A glutamate at the end of three consecutive acidic residues marks this site on the target, a protein from Candidatus Marsarchaeota with a tRNA intron endonuclease catalytic domain.

Target: MSSTLKDFWSIYSIYADLTDQGKKVAYDDELGCILQIKGEKRGYVPLSYDRPLTLKALVEKAKKLEELGWIAVLAIVDEHGTVTYYSVNTRPPSLELLN

Starting nanobody: QVQLVESGGGSVQAGGSLRLSCAASGSTSSIKLMAWFRQAPGKGREGVAVISDGTDYGDAVKGRFTISQDNAKNTLYLQMNSLKPEDTAMYYCAASSAILFDLKDWGDPLFKYWGQGTQVTVSS

The predicted pose of the binder on its target:
């Protein structure tokens, strides 16, 4: 298993936050993303506050999601389990905070 | 990459039975869910049945259709009994690497691998 305890914790934190918002989600192990099943087709890329993520890896993940019809969203989980969401732009690479 | 090939479709009179098969090949170890969907002409694609550790069914087919799989052969089945003209549709095999906390939340957006479809026609 390539996931650490913090990887599981970050995925659960995002799941809990999205379900508290009334959203239906699933975790796709092949994509490494949480997928919003109804409404907007958002794919959430999890990132724990204490784990590195290269810009190349993020952009590649975002492009994969977009090819599959998902809107790519970076979800950052802080040390308290609070999740902050950013839309991912791939051309040029940039992040925009979601409300 | 996963390839899915359906078979077993055909024409049958109302009240009859058919069994559909779907052979999966390629990187099948990543598959967590398998399902059957159907689409009648001029209508949207609808979920028929899904299987993982458990099963779920669309309301229109519950009690008449049974989904099953043979993991050793990477084959998905749909046993269709008591067929009705409204079951006439193109039937699609689909696969997903998604993990659901509640299987009842399954749906079309989760499935990224699709077969070509097999036609089922039920005459009155």
């Amino acid at each position: 298993m390539s996931s650490t305890l913090k990887d599981f914790w970050s995925i659960y934190s995002i799941y809990a936050d999205l379900t508290d918002q009334g959203k239906k989600v699933a975790y796709d192990d092949e994509l490494g993303c949480i997928l919003q099943i109804k409404g907007e087709k958002r794919g959430y890329v999890p990132l724990s506050y204490d784990r590195p993520l290269t810009l190349k890896a993020l952009v590649e993940k975002a492009k994969k999601l977009e090819e599959l019809g998902w809107i790519a969203v970076l979800a950052i989980v802080d040390e308290h389990g609070t999740v902050t969401y950013y839309s991912v732009n791939t051309r040029p690479p940039s992040l925009e905070l979601l409300n | 990459q996963v390839q899915l090939v359906e078979s077993g479709g055909g024409s049958v009179q109302a009240g009859g039975s058919l069994r559909l098969s779907c052979a999966a090949s390629g990187s099948t170890s990543s598959i967590k869910l398998m399902a059957w969907f159907r689409q009648a002409p001029g209508k949207g694609r609808e979920g028929v049945a899904v299987i993982s550790d458990g099963t779920d069914y669309g309301d229109a087919v519950k009690g008449r259709f049974t989904i099953s799989q043979d993991n050793a052969k990477n084959t998905l089945y749909l046993q269709m009994n008591s067929l009705k003209p409204e079951d006439t549709a193109m039937y699609y095999c689909a696969a997903s690497s998604a993990i659901l906390f509640d299987l009842k939340d399954w749906g079309d957006p989760l499935f990224k691998y699709w077969g070509q479809g097999t036609q089922v026609t039920v005459s009155s």

Numbering runs sequentially along each chain, not by an antibody scheme. Every structure and effect on binding here is predicted by a model, not measured.

The glutamate is the target's Glu30, in a loop following the Lys24–Asp28 strand. The nanobody meets both mainly through CDR3, where all mutations lie unless noted. The starting design is the first lead.

## Mutant 1

Problem: Gly107 has no steady target contact, and Tyr113 hydrogen-bonds to target Glu30. What follows from Gly107 to Thr with Tyr113 to Arg?

Solution: The pair is computed to be favorable and becomes the current lead. Thr107 grazes target Ile37 and Arg113 grazes Glu30, while nanobody Asp105 gains a salt bridge to target Lys24 and packing on Ile37. Neither mutation can be credited alone.

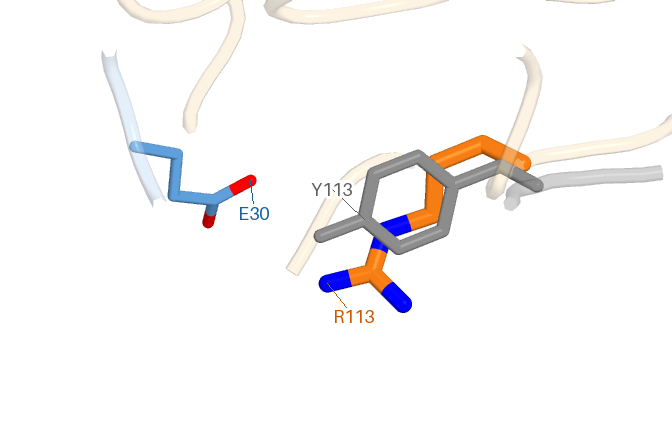
Tyr113 to Arg beside Glu30, with the old side chain gray, the new one orange and target residues blue. Throughout, dashed lines are the polar contacts of just the one model drawn; the text counts only contacts that most of the models share.

## Mutant 2

Problem: Ser97 hydrogen-bonds to target Asp28 and Glu30, packs on Glu30, and pairs backbones with Asp29. How does Ser97 to Arg fare?

Solution: It is far less likely to bind, by the model, which finds no reliable placement. Despite its complementary charge, arginine is probably too large here.

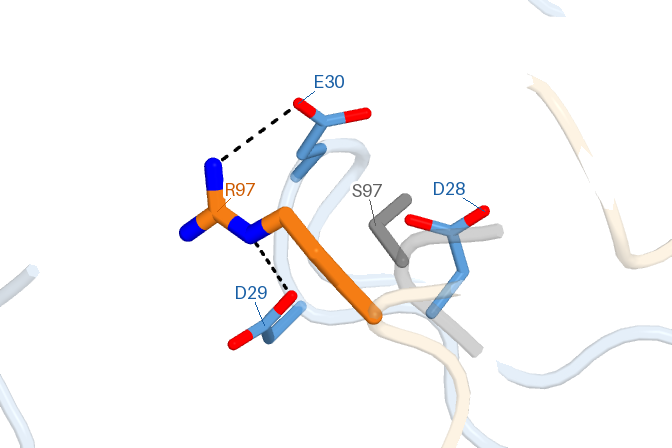
Ser97 to Arg, with target Asp28, Asp29 and Glu30.

## Mutant 3

Problem: Arg113 only brushes target Glu30. What does Arg113 to Trp do?

Solution: The change is computed to be unfavorable. Tryptophan also brushes Glu30, but nanobody Ser97 loses its Glu30 contacts and Asp105 leaves target Ile37. A bulky ring may unsettle the loop.

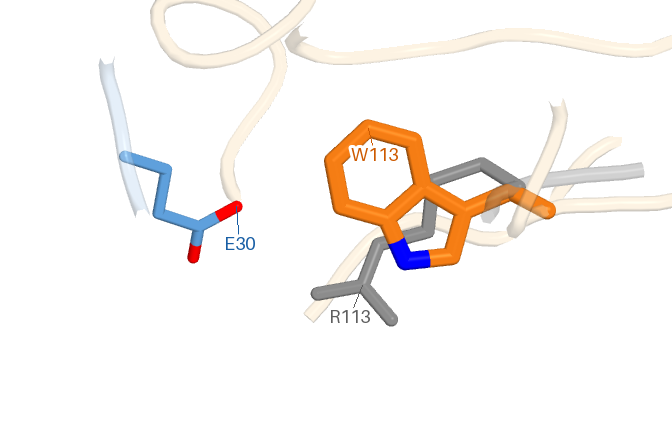
Arg113 to Trp, with target Glu30.

## Mutant 4

Problem: Ser97 sits against the target's three acidic residues. What about Ser97 to His?

Solution: By the model, this mutant is less likely to bind, and its docking is uncertain. Histidine can hydrogen-bond, but its ring presumably crowds the site.

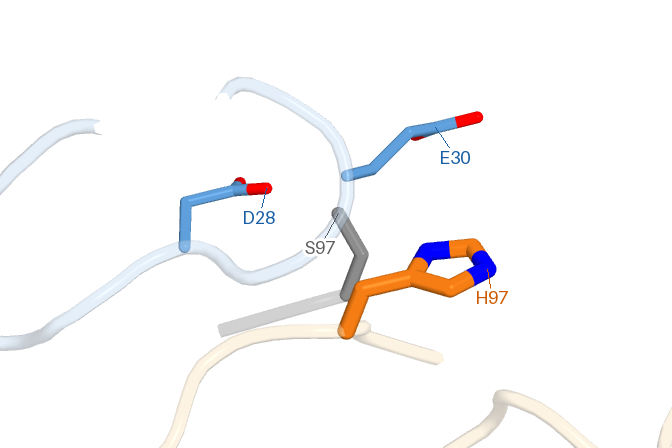
Ser97 to His, with target Asp28 and Glu30.

## Mutant 5

Problem: Phe101 packs on Tyr15 in a target helix. What is the effect of Phe101 to Ile?

Solution: Predicted binding is about the same, and the current lead stays. Isoleucine still packs on Tyr15, and nanobody Lys112 gains contact with target Leu31. An aromatic ring seems unnecessary.

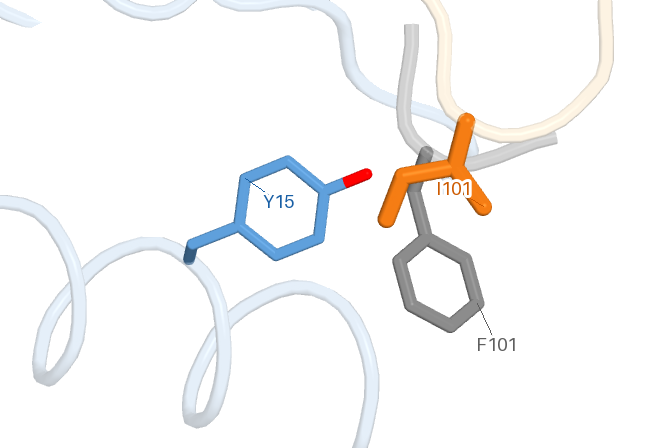
Phe101 to Ile, with target Tyr15.

## Mutant 6

Problem: Ile99 forms a backbone hydrogen bond with the backbone of target Tyr27. How does Ile99 to Leu compare?

Solution: The swap is computed to be unfavorable, leaving no dependable arrangement. Isoleucine branches nearer the backbone, which may favor the extended shape needed for strand pairing.

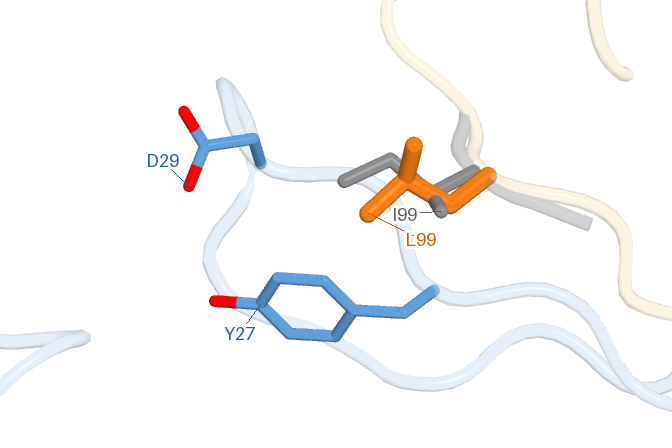
Ile99 to Leu, with target Tyr27 and Asp29.

## Mutant 7

Problem: Ser97 hydrogen-bonds to target Asp28 and Glu30. What happens with Ser97 to Phe?

Solution: The model makes binding much less likely and cannot place the nanobody with confidence. Phenylalanine adds bulk and lacks the hydroxyl those acids probably need.

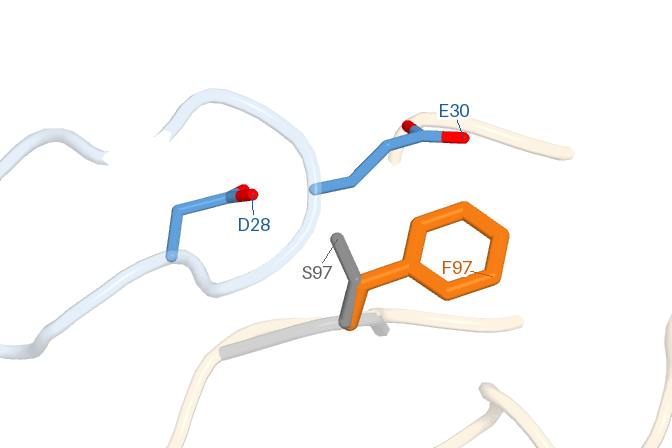
Ser97 to Phe, with target Asp28 and Glu30.

## Mutant 8

Problem: Lys112 forms salt bridges with target Asp28 and Glu30 and packs on Leu68. What does Lys112 to Arg bring?

Solution: This mutant is more likely to bind, by the model, and becomes the current lead. Arginine keeps those contacts and adds target Leu31. Its broad, flat charged group plausibly suits acids flanked by leucines.

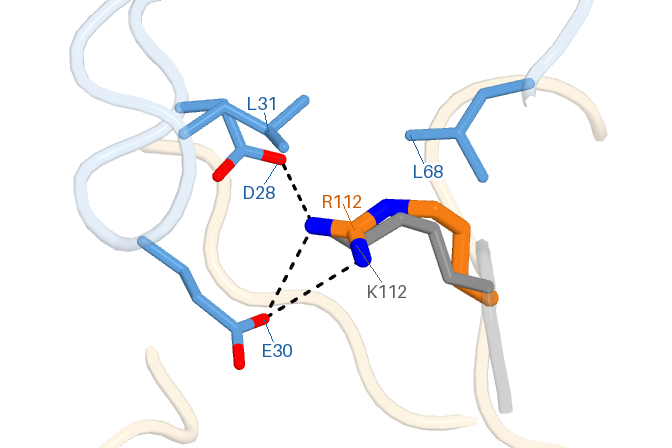
Lys112 to Arg, with target Asp28, Glu30, Leu31 and Leu68.

## Mutant 9

Problem: Asp105 packs on target Lys24 and forms a salt bridge with it. How does Asp105 to Gly fare?

Solution: It is computed to be strongly unfavorable, with no trustworthy pose. Glycine removes the charge pair and may also loosen CDR3.

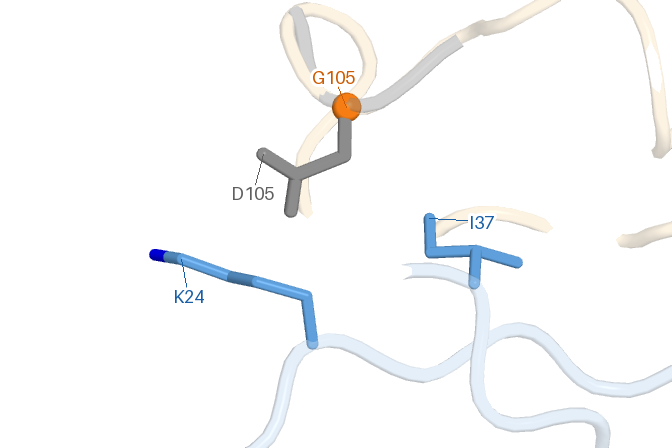
Asp105 to Gly, with target Lys24 and Ile37.

## Mutant 10

Problem: Ala98 lightly touches target Ala26, Tyr27 and Asp28, while Asp105 pairs with Lys24. What follows from Ala98 to Tyr with Asp105 to Lys?

Solution: Binding becomes far less likely, by the model, and the placement is unresolved. Tyrosine may crowd the strand and lysine may repel Lys24, but their effects cannot be separated.

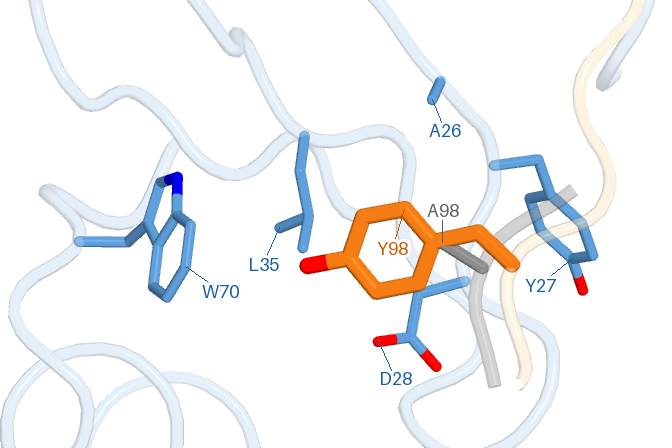
Ala98 to Tyr, with target Ala26, Tyr27, Asp28, Leu35 and Trp70.

## Mutant 11

Problem: Asp105 pairs with target Lys24, and Leu110 packs on target Ala26 and Ile37. What about Asp105 to Glu with Leu110 to Met?

Solution: Together they are computed to be highly unfavorable. Glutamate keeps the salt bridge, but methionine holds only Ile37. Nanobody Lys32 and Ser97 stop packing on target Asp29 and Glu30, respectively. Either longer side chain could be disturbing the fit.

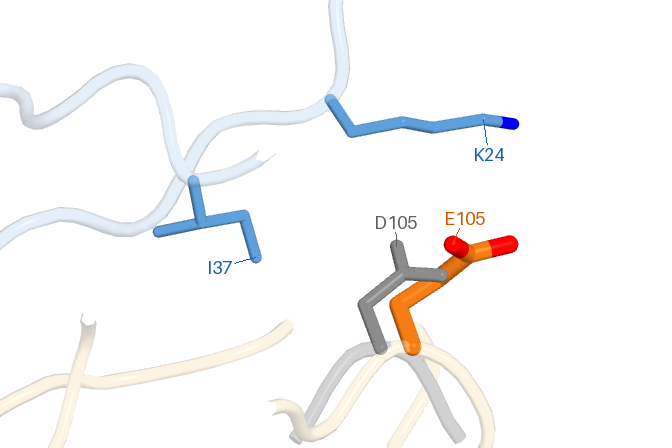
Asp105 to Glu, with target Lys24 and Ile37.

## Mutant 12

Problem: Lys32, in CDR1, packs on target Asp29. What does Lys32 to Leu do?

Solution: By the model, the nanobody is less likely to bind. Leucine hardly reaches Asp29 and lacks the positive charge that probably suits this acidic loop.

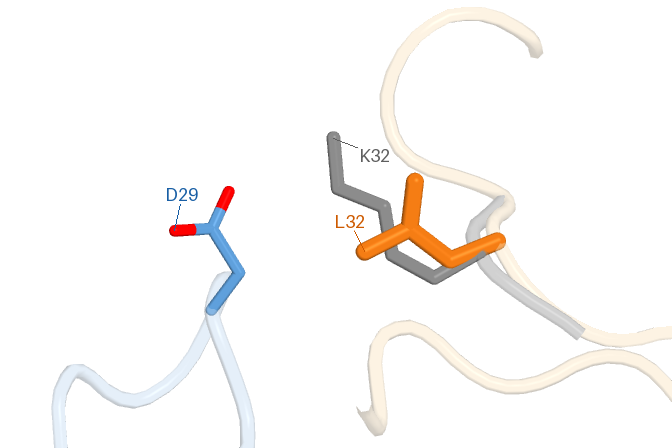
Lys32 to Leu, with target Asp29.

## Mutant 13

Problem: Phe101 rests on target Tyr15. What is the effect of Phe101 to Ala?

Solution: The change is computed to be roughly neutral and is not kept. Alanine only skims Tyr15, suggesting that this packing contributes little.

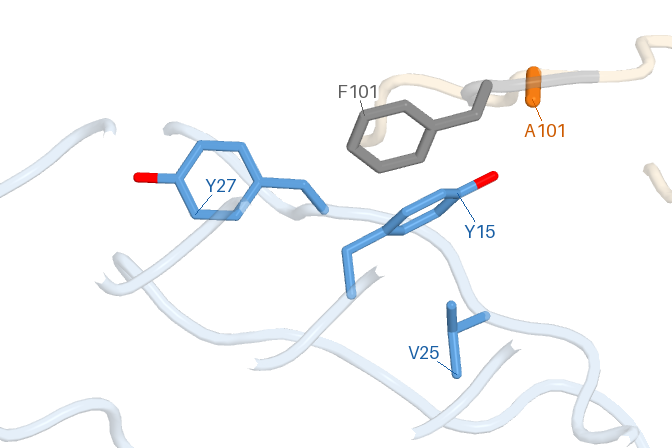
Phe101 to Ala, with target Tyr15, Val25 and Tyr27.

## Mutant 14

Problem: Ser97 still contacts target Asp28, Asp29 and Glu30. How does Ser97 to Arg fare now that the current lead carries Arg112?

Solution: Again it is much less likely to bind, by the model, with no settled pose. The apparent lack of room persists.

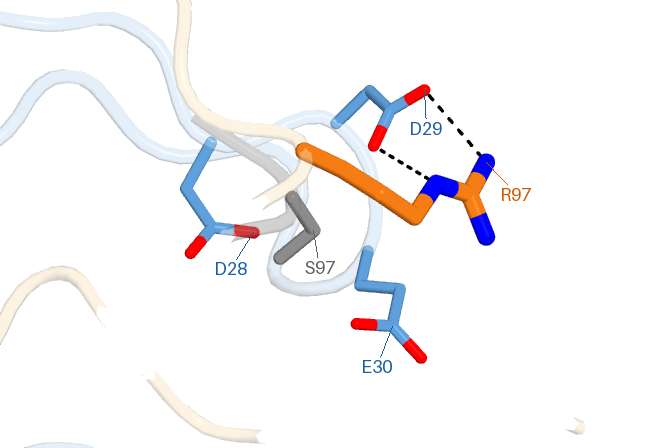
Ser97 to Arg, with target Asp28, Asp29 and Glu30.

## Mutant 15

Problem: Ile99 pairs backbones with target Tyr27. What happens with Ile99 to Gly?

Solution: This is computed to be very unfavorable. The backbone bond survives and nanobody Ala98 gains packing on target Asp28, though Lys32 leaves Asp29. The contacts hardly explain so large a loss; isoleucine may brace the loop.

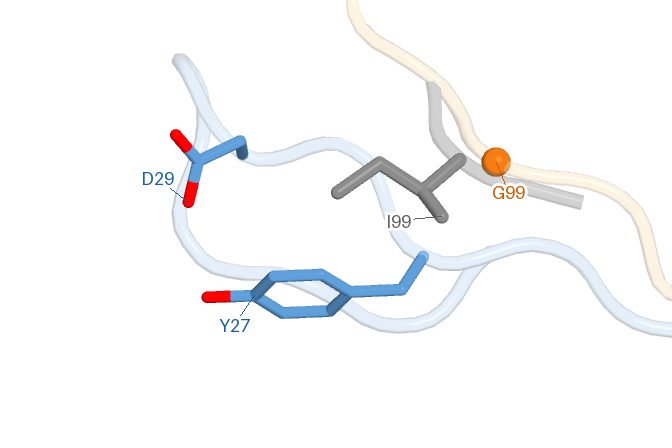
Ile99 to Gly, with target Tyr27 and Asp29.

## Mutant 16

Problem: Ser97 hydrogen-bonds to all three residues of the target's acidic run. How does Ser97 to Asn compare?

Solution: The model finds it far less likely to bind. Asparagine keeps the Glu30 contacts but loses the bonds to Asp28 and Asp29, and nanobody Lys32 also leaves Asp29. Even modest extra size seems to disrupt the network.

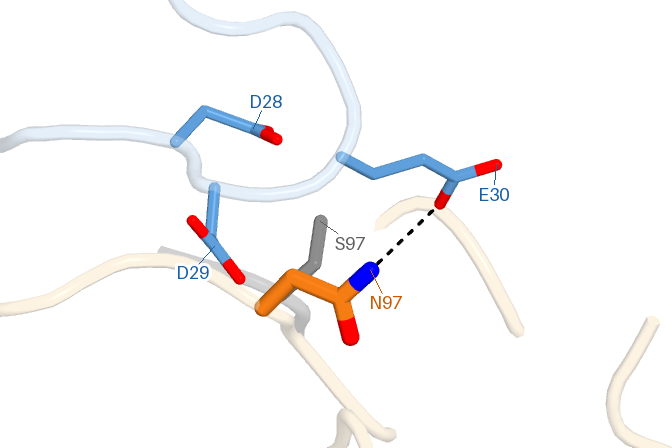
Ser97 to Asn, with target Asp28, Asp29 and Glu30.

## Mutant 17

Problem: Pro109 packs on target Trp70. What does Pro109 to Glu bring?

Solution: The mutation is computed to be strongly favorable and is kept. Glutamate retains Trp70, adds packing on target Ile37 and hydrogen-bonds to the backbone of target Lys38. Its length likely lets it lie along the nonpolar surface while reaching a polar partner.

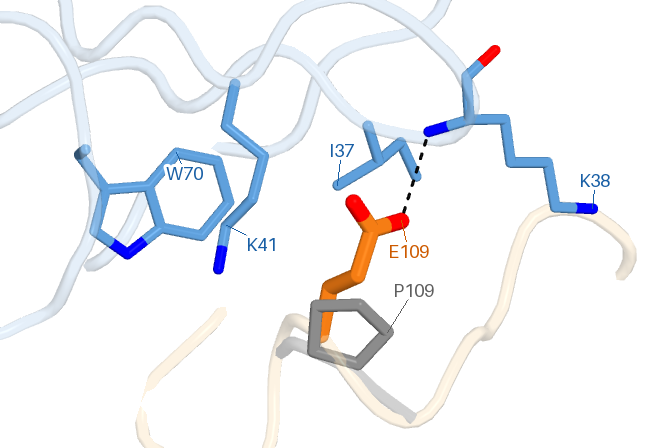
Pro109 to Glu, with target Ile37, Lys38, Lys41 and Trp70.

## What this target wants

Mutant 17 is the best design, carrying Gly107 to Thr, Pro109 to Glu, Lys112 to Arg and Tyr113 to Arg. By the model, it is far more likely to bind than the start, and its interface is confidently placed.

Final nanobody: QVQLVESGGGSVQAGGSLRLSCAASGSTSSIKLMAWFRQAPGKGREGVAVISDGTDYGDAVKGRFTISQDNAKNTLYLQMNSLKPEDTAMYYCAASSAILFDLKDWTDELFRRWGQGTQVTVSS

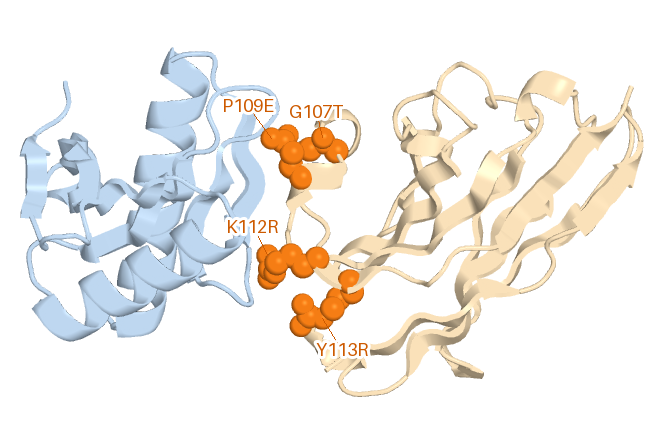
The final complex, with the target pale blue, the nanobody pale orange and side chains that differ from the start as orange spheres.

At the target's acidic loop, the predictions favor a small serine at nanobody position 97 with positive charges around it: Lys32 against target Asp29, Arg112 bridging Asp28 and Glu30, and Arg113, which forms a salt bridge with Glu30 in the final complex.

Along the strand, they favor nanobody Ile99 pairing with target Tyr27, Asp105 meeting Lys24, and Leu110 covering Ala26, Leu35 and Ile37, though Leu110 is never varied alone. Nanobody Glu109 supplies both packing and a bond to the target's Lys38 backbone, with Thr107 also on Ile37. Position 101 tolerates smaller nonpolar residues.

The predictions argue against enlarging Ser97, replacing Ile99 with leucine or glycine, stripping the charge from Lys32 or Asp105, and putting tryptophan at 113.